The starting design is a 91-residue helical minibinder that lays its first two helices against a bacterial BMC domain-containing protein.

Target: MAEQALGLVETLGFVGAVEAGDAALKAARVELKGYELATGGLVTVEIVGGVGAVQAAVEAGATAASQVGQLVSKHVIPRPHEELSKILKKQDKATKPPAEAPETHDDLKRMTVPQLRKLARSTKGIGATGRQISDMRKSDLLERIRTARQKG

Starting design: GKSKKAKKKLDKEIEKIKKKAKKVLNKFIKRHPKKEAKFFLKIAKEYFKYTKEYLADEYEEKGNISYSEAIEMFKKERDEVLKELKKKINQ

Predicted structure:
């Protein structure tokens, strides 16, 4: 019945995430239970413990991340529901970069060539065979996907 | 010519990432129990994988180095960094 509070510190970069974790662990009795990586080098660190401890840890962690210029956001959820706790444990396993179709050209440029080939093969109106897609360079893949999306 | 220059630039960027990661993790390892150090080692492995793929695509797009070559260079540097950090964590 006693559920732990949840703290989230999101940073732009690995260094900020480590600095946040360092400060959080020093500030209070908390655990680092999970993390998420996202496009653009975003790292979210998940902190759990008693509500007061998590509040102190998140504030200390956010301050540390901000001092290296990498803080993006911070949040504290004092009494997350049991279902939310289960979701957060699952997020430990969902650590790969977003595999969803990117929304902008900048998002596309962050994808690898294999990822772009997979996206191109699943893009309607791409106008290229699978063999042609396999032979395309990254810049060609980007242009072809962009053109196909403009028609849709 | 062009491939040699691009490979040199990729090497420099990989070295910068390696230095920053080592510095921050070494400081963290000295301050915290093994459990927390292993948490960030796991994040570092995945973060370096993401960064490797991004940098390799950028250098392949510029046309000076193949995707395979860029990936192998970055993998070598990543593995050296992670091996060194794992050793410190287990001591």
């Amino acid at each position: 019945m006693a559920e732990q509070a949840l703290g989230l510190v999101e940073t732009l970069g690995f260094v900020g995430a480590v600095e946040a974790g360092d400060a959080a662990l020093k500030a209070a009795r908390v655990e680092l239970k999970g993390y998420e990586l996202a496009t653009g080098g975003l790292v979210t660190v998940e902190i759990v413990g008693g509500v007061g401890a998590v509040q102190a840890a998140v504030e200390a962690g956010a301050t540390a991340a901000s001092q290296v210029g990498q803080l993006v956001s911070k949040h504290v959820i004092p009494r997350p529901h049991e279902e939310l706790s289960k979701i957060l444990k699952k997020q430990d396993k969902a650590t790969k970069p977003p595999a969803e179709a990117p929304e902008t050209h900048d998002d596309l440029k962050r994808m690898t060539v294999p990822q772009l080939r997979k996206l191109a093969r699943s893009t309607k109106g791409i106008g290229a065979t699978g063999r042609q897609i396999s032979d395309m360079r990254k810049s060609d893949l980007l242009e072809r996907i962009r053109t196909a999306r403009q028609k849709g | 010519g062009k491939s040699k220059k691009a490979k040199k630039k990729l090497d420099k960027e990989i070295e910068k990432i390696k230095k920053k990661a080592k510095k921050v993790l070494n400081k963290f390892i000295k301050r915290h129990p093994k459990k927390e150090a292993k948490f960030f080692l796991k994040i570092a492995k995945e973060y370096f994988k993401y960064t490797k793929e991004y940098l390799a695509d950028e250098y392949e797009e510029k046309g000076n180095i193949s995707y395979s070559e860029a990936i192998e260079m970055f993998k070598k540097e990543r593995d050296e960094v992670l091996k060194e950090l794992k050793k410190k964590i287990n001591q």

All structures and shifts in binding described here are computed, not measured.

On binder helix 1, V24 and F28 cover target V18, while R31 forms a salt bridge with target D22. On helix 2, F39, F40, I43 and Y47 spread across a largely hydrophobic surface that includes target F14, L32 and Y35. Each candidate is compared with the parent sequence, the best design so far.

## Candidate 1: K20→P/Y54→D

Basically, K20→P/Y54→D pushes predicted binding upward. Position 20, on helix 1, grazes target V15 before and after. On helix 2, Y54 has no steady partner, whereas D54 brushes target G40. The pose shifts, bringing binder V24 against target E19, binder D57 against target V113, and binder Y67 into a hydrogen bond with target R117. This repositioning may explain the gain, though neither change can be credited alone. Both carry forward.

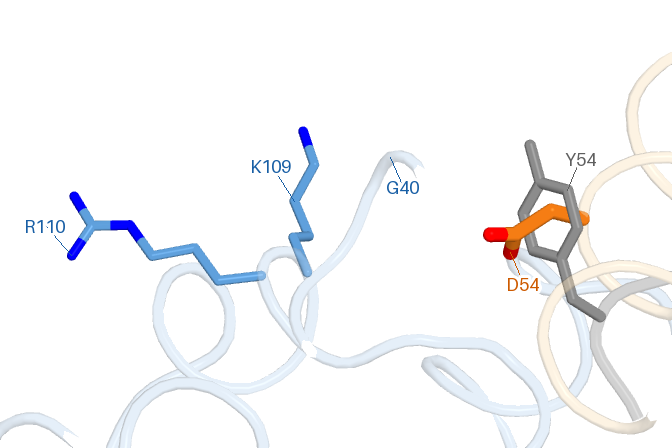
Y54→D near target G40, K109 and R110, with the old side chain gray, the new one orange and target residues blue. Only one of the repeated predictions is pictured each time, with dashes for its possible hydrogen bonds; a bond that most other predictions lack is treated as absent in the text.

## Candidate 2: F40→L/D54→Y

Once F40→L/D54→Y is introduced, the modelled interaction weakens sharply. In the parent sequence, F40 nestles among target F14, A17, V18, G21, L32 and V45. The candidate has no reliable pose. Leucine may underfill that hollow, but the return of tyrosine at 54 could also matter. The pair is dropped.

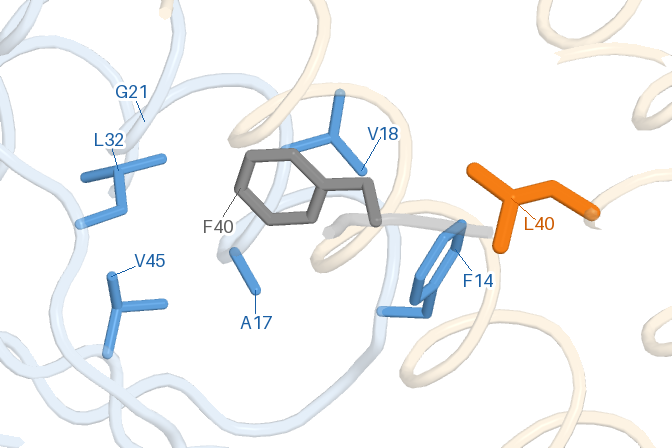
F40→L laid onto the parent pose, among target F14, V18, L32 and V45.

## Candidate 3: E36→D/A44→L

After E36→D/A44→L, the binder shows a large gain in predicted affinity. On helix 2, D36 keeps glutamate's contact with target L25 and adds target L32. L44, like the alanine before it, rests on target F14, which binder V24 now also reaches. Leucine plausibly buries that ring more fully, although the two changes are not separated here. Both are kept.

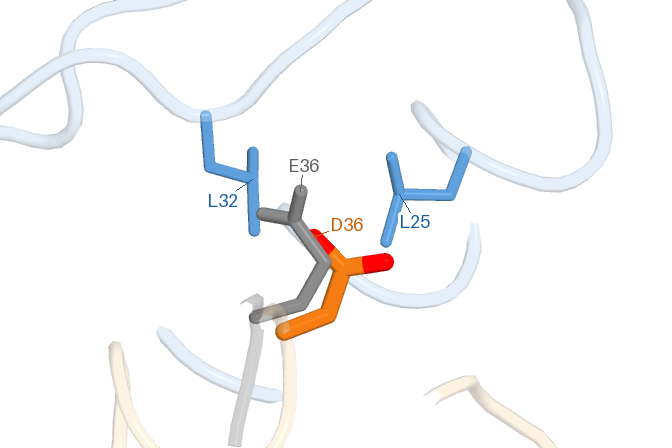
E36→D beside target L25 and L32.

## Candidate 4: D36→E/E53→N

D36→E/E53→N moves predicted binding essentially nowhere. E36 holds target L25 but loses target L32, and binder F40 loses target V45. Position 53, on helix 2, trades a faint touch on target R117 for one on R121. Tolerance of glutamate at 36 suggests that L44 supplies most of the preceding gain. The parent sequence stays.

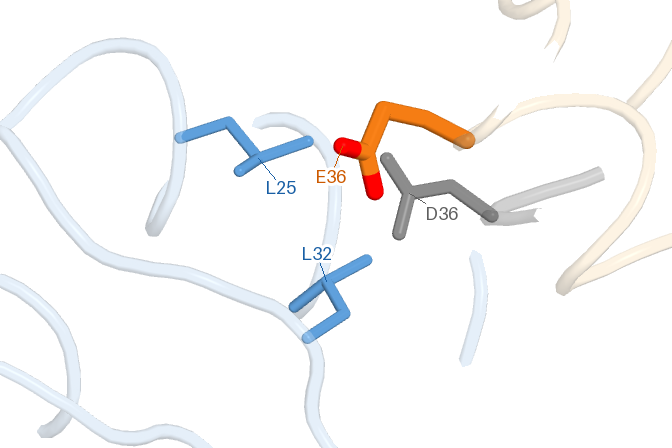
D36→E beside target L25 and L32.

## Candidate 5: K75→E

With K75→E in place, the computed interaction strengthens. Neither side chain at this helix 3 position steadily touches the target, so contacts do not explain the result. Reducing the positive charge of a lysine-rich binder is one possible reason. E75 is retained.

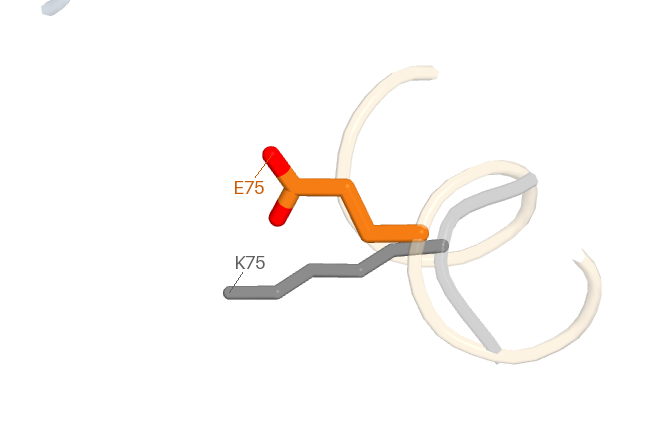
K75→E, with the old binder laid onto the new pose and no target residue nearby.

## Candidate 6: D57→F

After D57→F, expected affinity is about level with the parent sequence. On helix 2, aspartate lies against target P114, while phenylalanine leans on target R117. The ring apparently exchanges one peripheral contact for another, and it is not adopted.

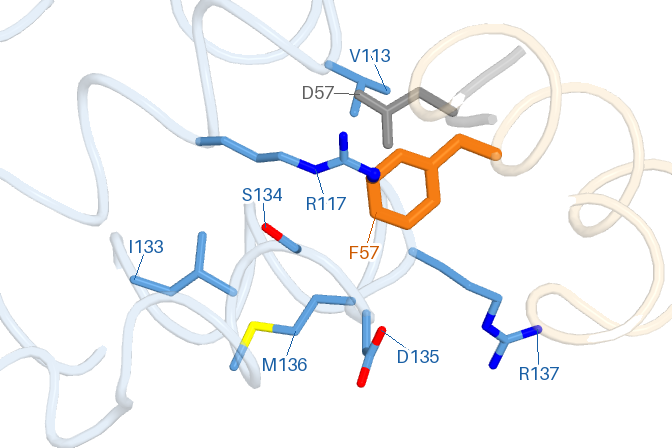
D57→F near target V113, R117 and I133 through R137.

## Candidate 7: E72→D

In effect, E72→D leaves predicted binding where it is. The change shortens a helix 3 side chain while preserving its charge, and neither version has a lasting target contact. E72 stays.

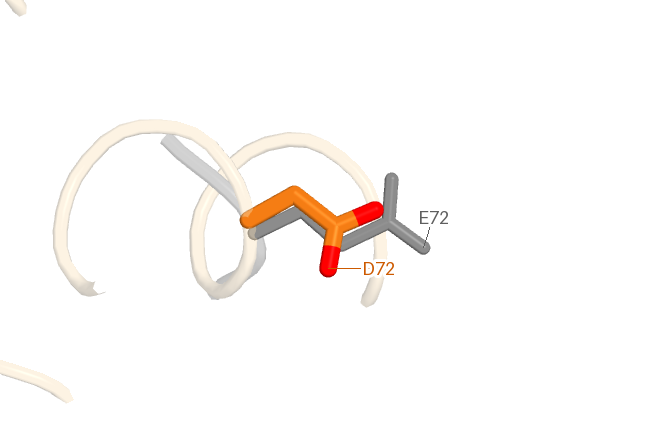
E72→D, with the old binder laid onto the new pose and no target residue in range.

## Candidate 8: I71→A

Once I71→A is introduced, the modelled interaction strengthens. Neither residue engages the target from this helix 3 site, so the contacts offer no explanation. A smaller side chain might alter how the binder's own helices settle together. A71 joins the parent sequence.

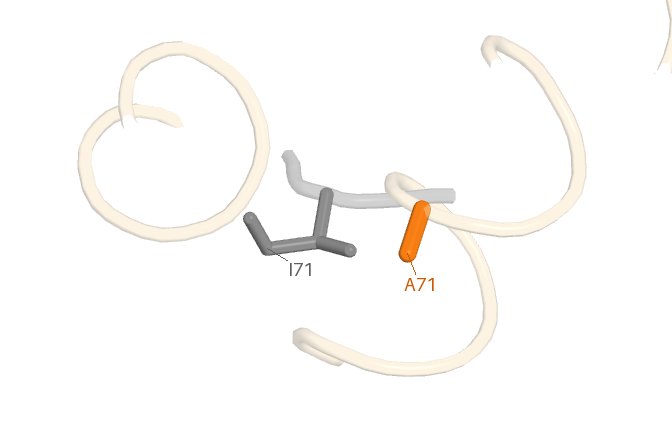
I71→A, with no target residue close enough to draw.

## Candidate 9: A21→S/D54→E

After A21→S/D54→E, the binder suffers a large loss in predicted affinity. In the parent sequence, A21 on helix 1 sits against target F14, and D54 by now forms a salt bridge with target K118. The candidate cannot be placed with confidence. Burying serine's hydroxyl against a nonpolar ring may be costly, though the longer acid could contribute. Neither change is kept.

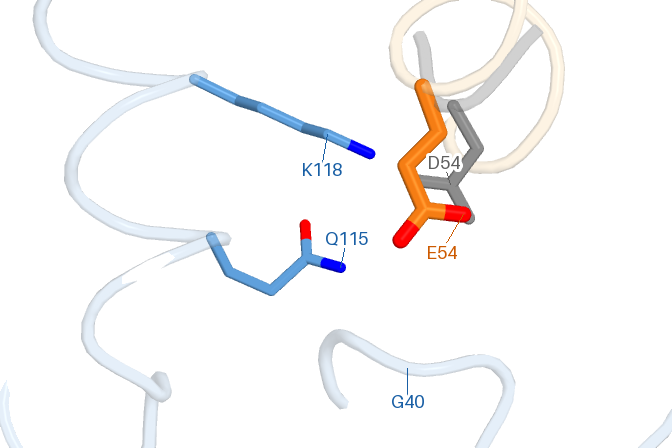
D54→E laid onto the parent pose, near target G40, Q115 and K118.

## Candidate 10: I43→L/D54→E

Basically, I43→L/D54→E pushes computed binding neither up nor down. L43 preserves contacts with target F14 and Y35 and adds target V43. E54 gives up the salt bridge and merely skims target G40. Binder E46 gains packing against target Y35, while binder F40 loses target V45. Since E54 is tolerated here, serine becomes the likelier cause of the previous loss. The parent sequence stands.

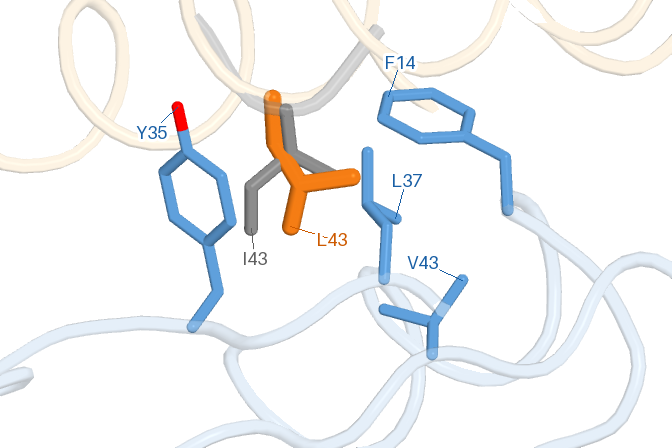
I43→L among target F14, Y35, L37 and V43.

## Candidate 11: F39→W/Y47→V

Once F39→W/Y47→V is made, the predicted interaction weakens. W39 keeps phenylalanine's contacts along the target's strands and adds target K33. V47 still meets target F14 and L37 but loses tyrosine's reach to G13, G41 and V43. Binder K42 also leaves target Y35. The short valine probably leaves a gap, although tryptophan's bulk may share the blame. Both are discarded.

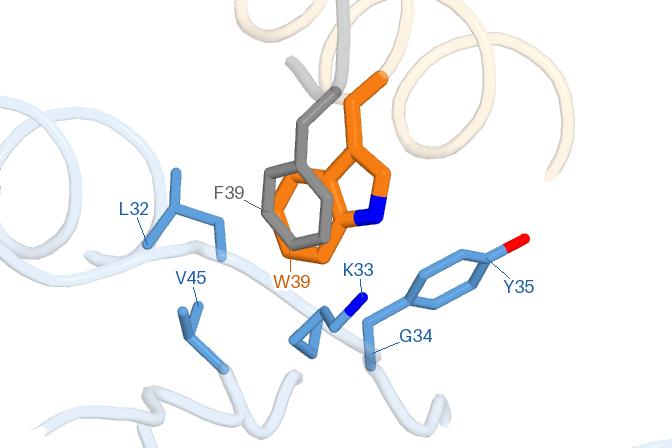
F39→W against target L32, K33, G34, Y35 and V45.

## Candidate 12: F28→D/E46→I

After F28→D/E46→I, expected affinity falls far below that of the parent sequence. There, F28 covers target V18, D22 and L25, while E46 on helix 2 hydrogen-bonds to target Y35 and touches target L37. No dependable pose emerges for the candidate. Aspartate would put negative charge beside target D22, and isoleucine's side chain cannot hydrogen-bond, so either could be harmful. Neither carries forward.

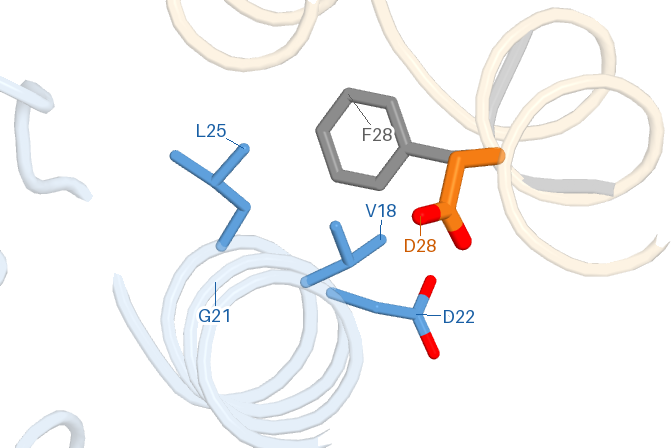
F28→D laid onto the parent pose, beside target V18, G21, D22 and L25.

## Candidate 13: I43→W/D54→Y

I43→W/D54→Y drives predicted binding steeply downward. W43 keeps target F14 and Y35 and adds V43, but binder D36 loses target L32, and binder F39 and F40 both lose target V45. Tryptophan may be wedging the surfaces apart. Y54 also replaces the salt bridge with glancing contacts on target T39, T112 and P114, so the cause remains uncertain. The pair is set aside.

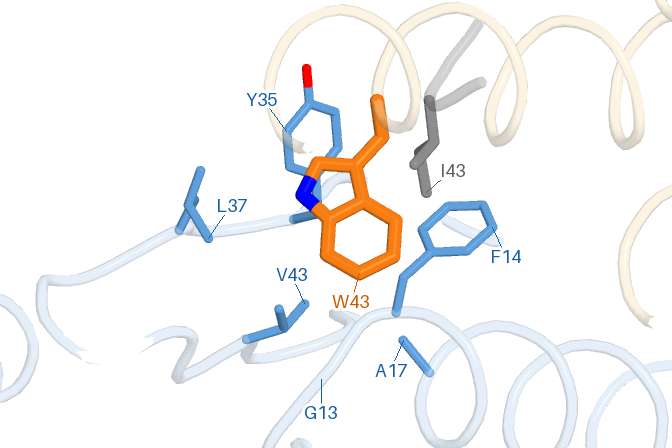
I43→W among target F14, Y35, L37 and V43.

## Candidate 14: Y50→H

With Y50→H introduced, the modelled interaction persists nearly unaltered. On helix 2, tyrosine rests against target L37 and T39, whereas histidine finds no steady partner. That packing seems to contribute little. Y50 remains.

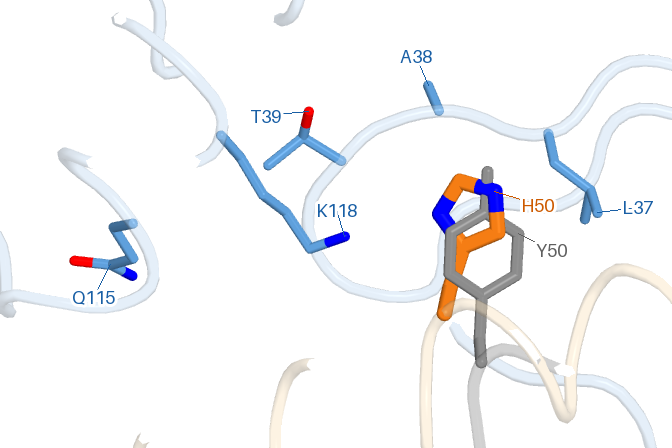
Y50→H near target L37, A38, T39, Q115 and K118.

## Candidate 15: E53→K/D54→G

After E53→K/D54→G, the binder roughly matches the parent sequence in predicted affinity. Position 53 has no stable contact with either charge, and glycine removes the salt bridge to target K118. As in candidate 10, that bridge appears dispensable. Neither change is adopted.

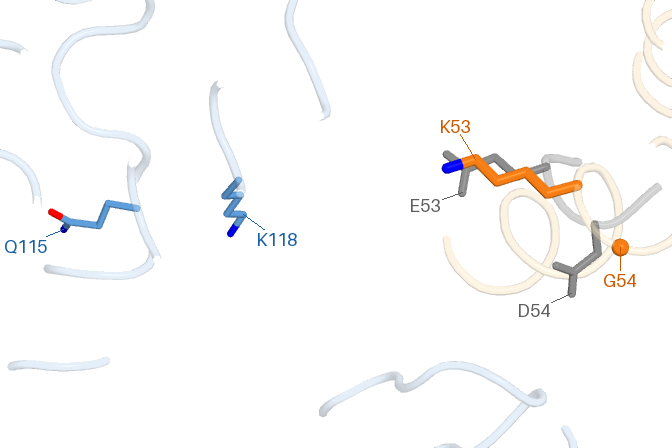
E53→K/D54→G near target Q115 and K118.

## Candidate 16: D57→Y

Basically, D57→Y takes computed binding nowhere. D57 now pairs with target R121 in the parent sequence, while tyrosine makes no lasting contact. This salt bridge may be worth little because water competes for its charges. D57 stays.

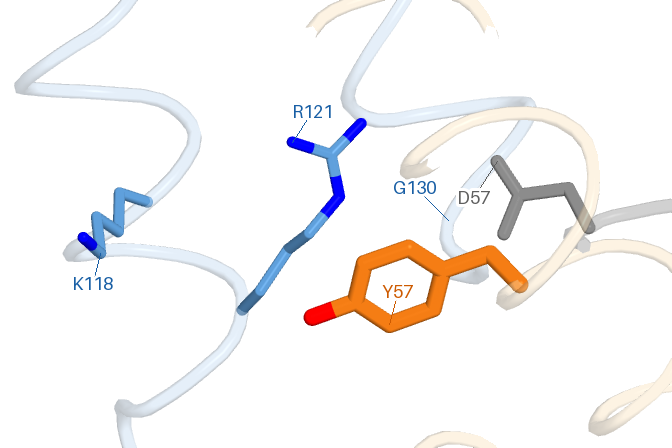
D57→Y near target K118, R121 and G130.

## The final design and the target's preferences

Candidate 8 is the best overall, carrying K20→P/E36→D/A44→L/Y54→D/I71→A/K75→E. It is predicted to bind far better than the starting design, and its interface is modelled with confidence.

Final design: GKSKKAKKKLDKEIEKIKKPAKKVLNKFIKRHPKKDAKFFLKILKEYFKYTKEDLADEYEEKGNISYSEAAEMFEKERDEVLKELKKKINQ

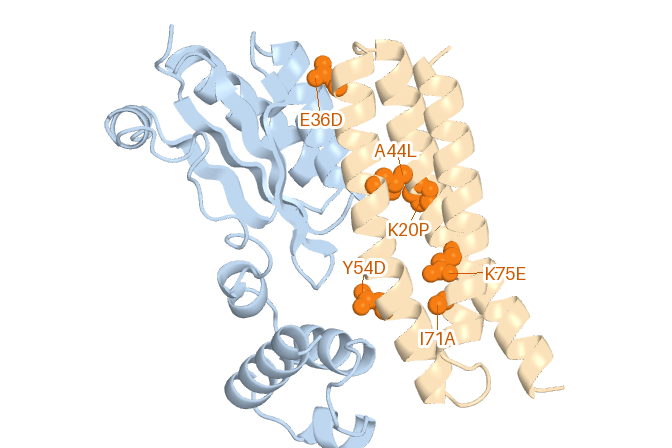
The final complex, with the target pale blue, the binder pale orange and side chains that differ from the start as orange spheres.

The predictions favor a nonpolar enclosure around target F14, built from binder A21, V24, F40, I43, L44 and Y47. Size appears to matter: alanine at 21, leucine at 44, isoleucine or leucine at 43, and aromatic rings at 40 and 47. Binder F28 and F39 extend this face over the target's helix and strands. At the rim, binder R31 and H32 make polar contacts with target D22, and binder E46 with target Y35.

Binder positions 50, 53 and 57 accept varied side chains, and 54 tolerates an acid or glycine, although both candidates that restore tyrosine there fare badly. Away from the interface, the predictions prefer A71 and E75 in the binder. Every loss comes from paired changes, so the cautions are inferences: avoid polar side chains at binder positions 21 and 28, smaller ones at 40 and 47, and tryptophan at 43.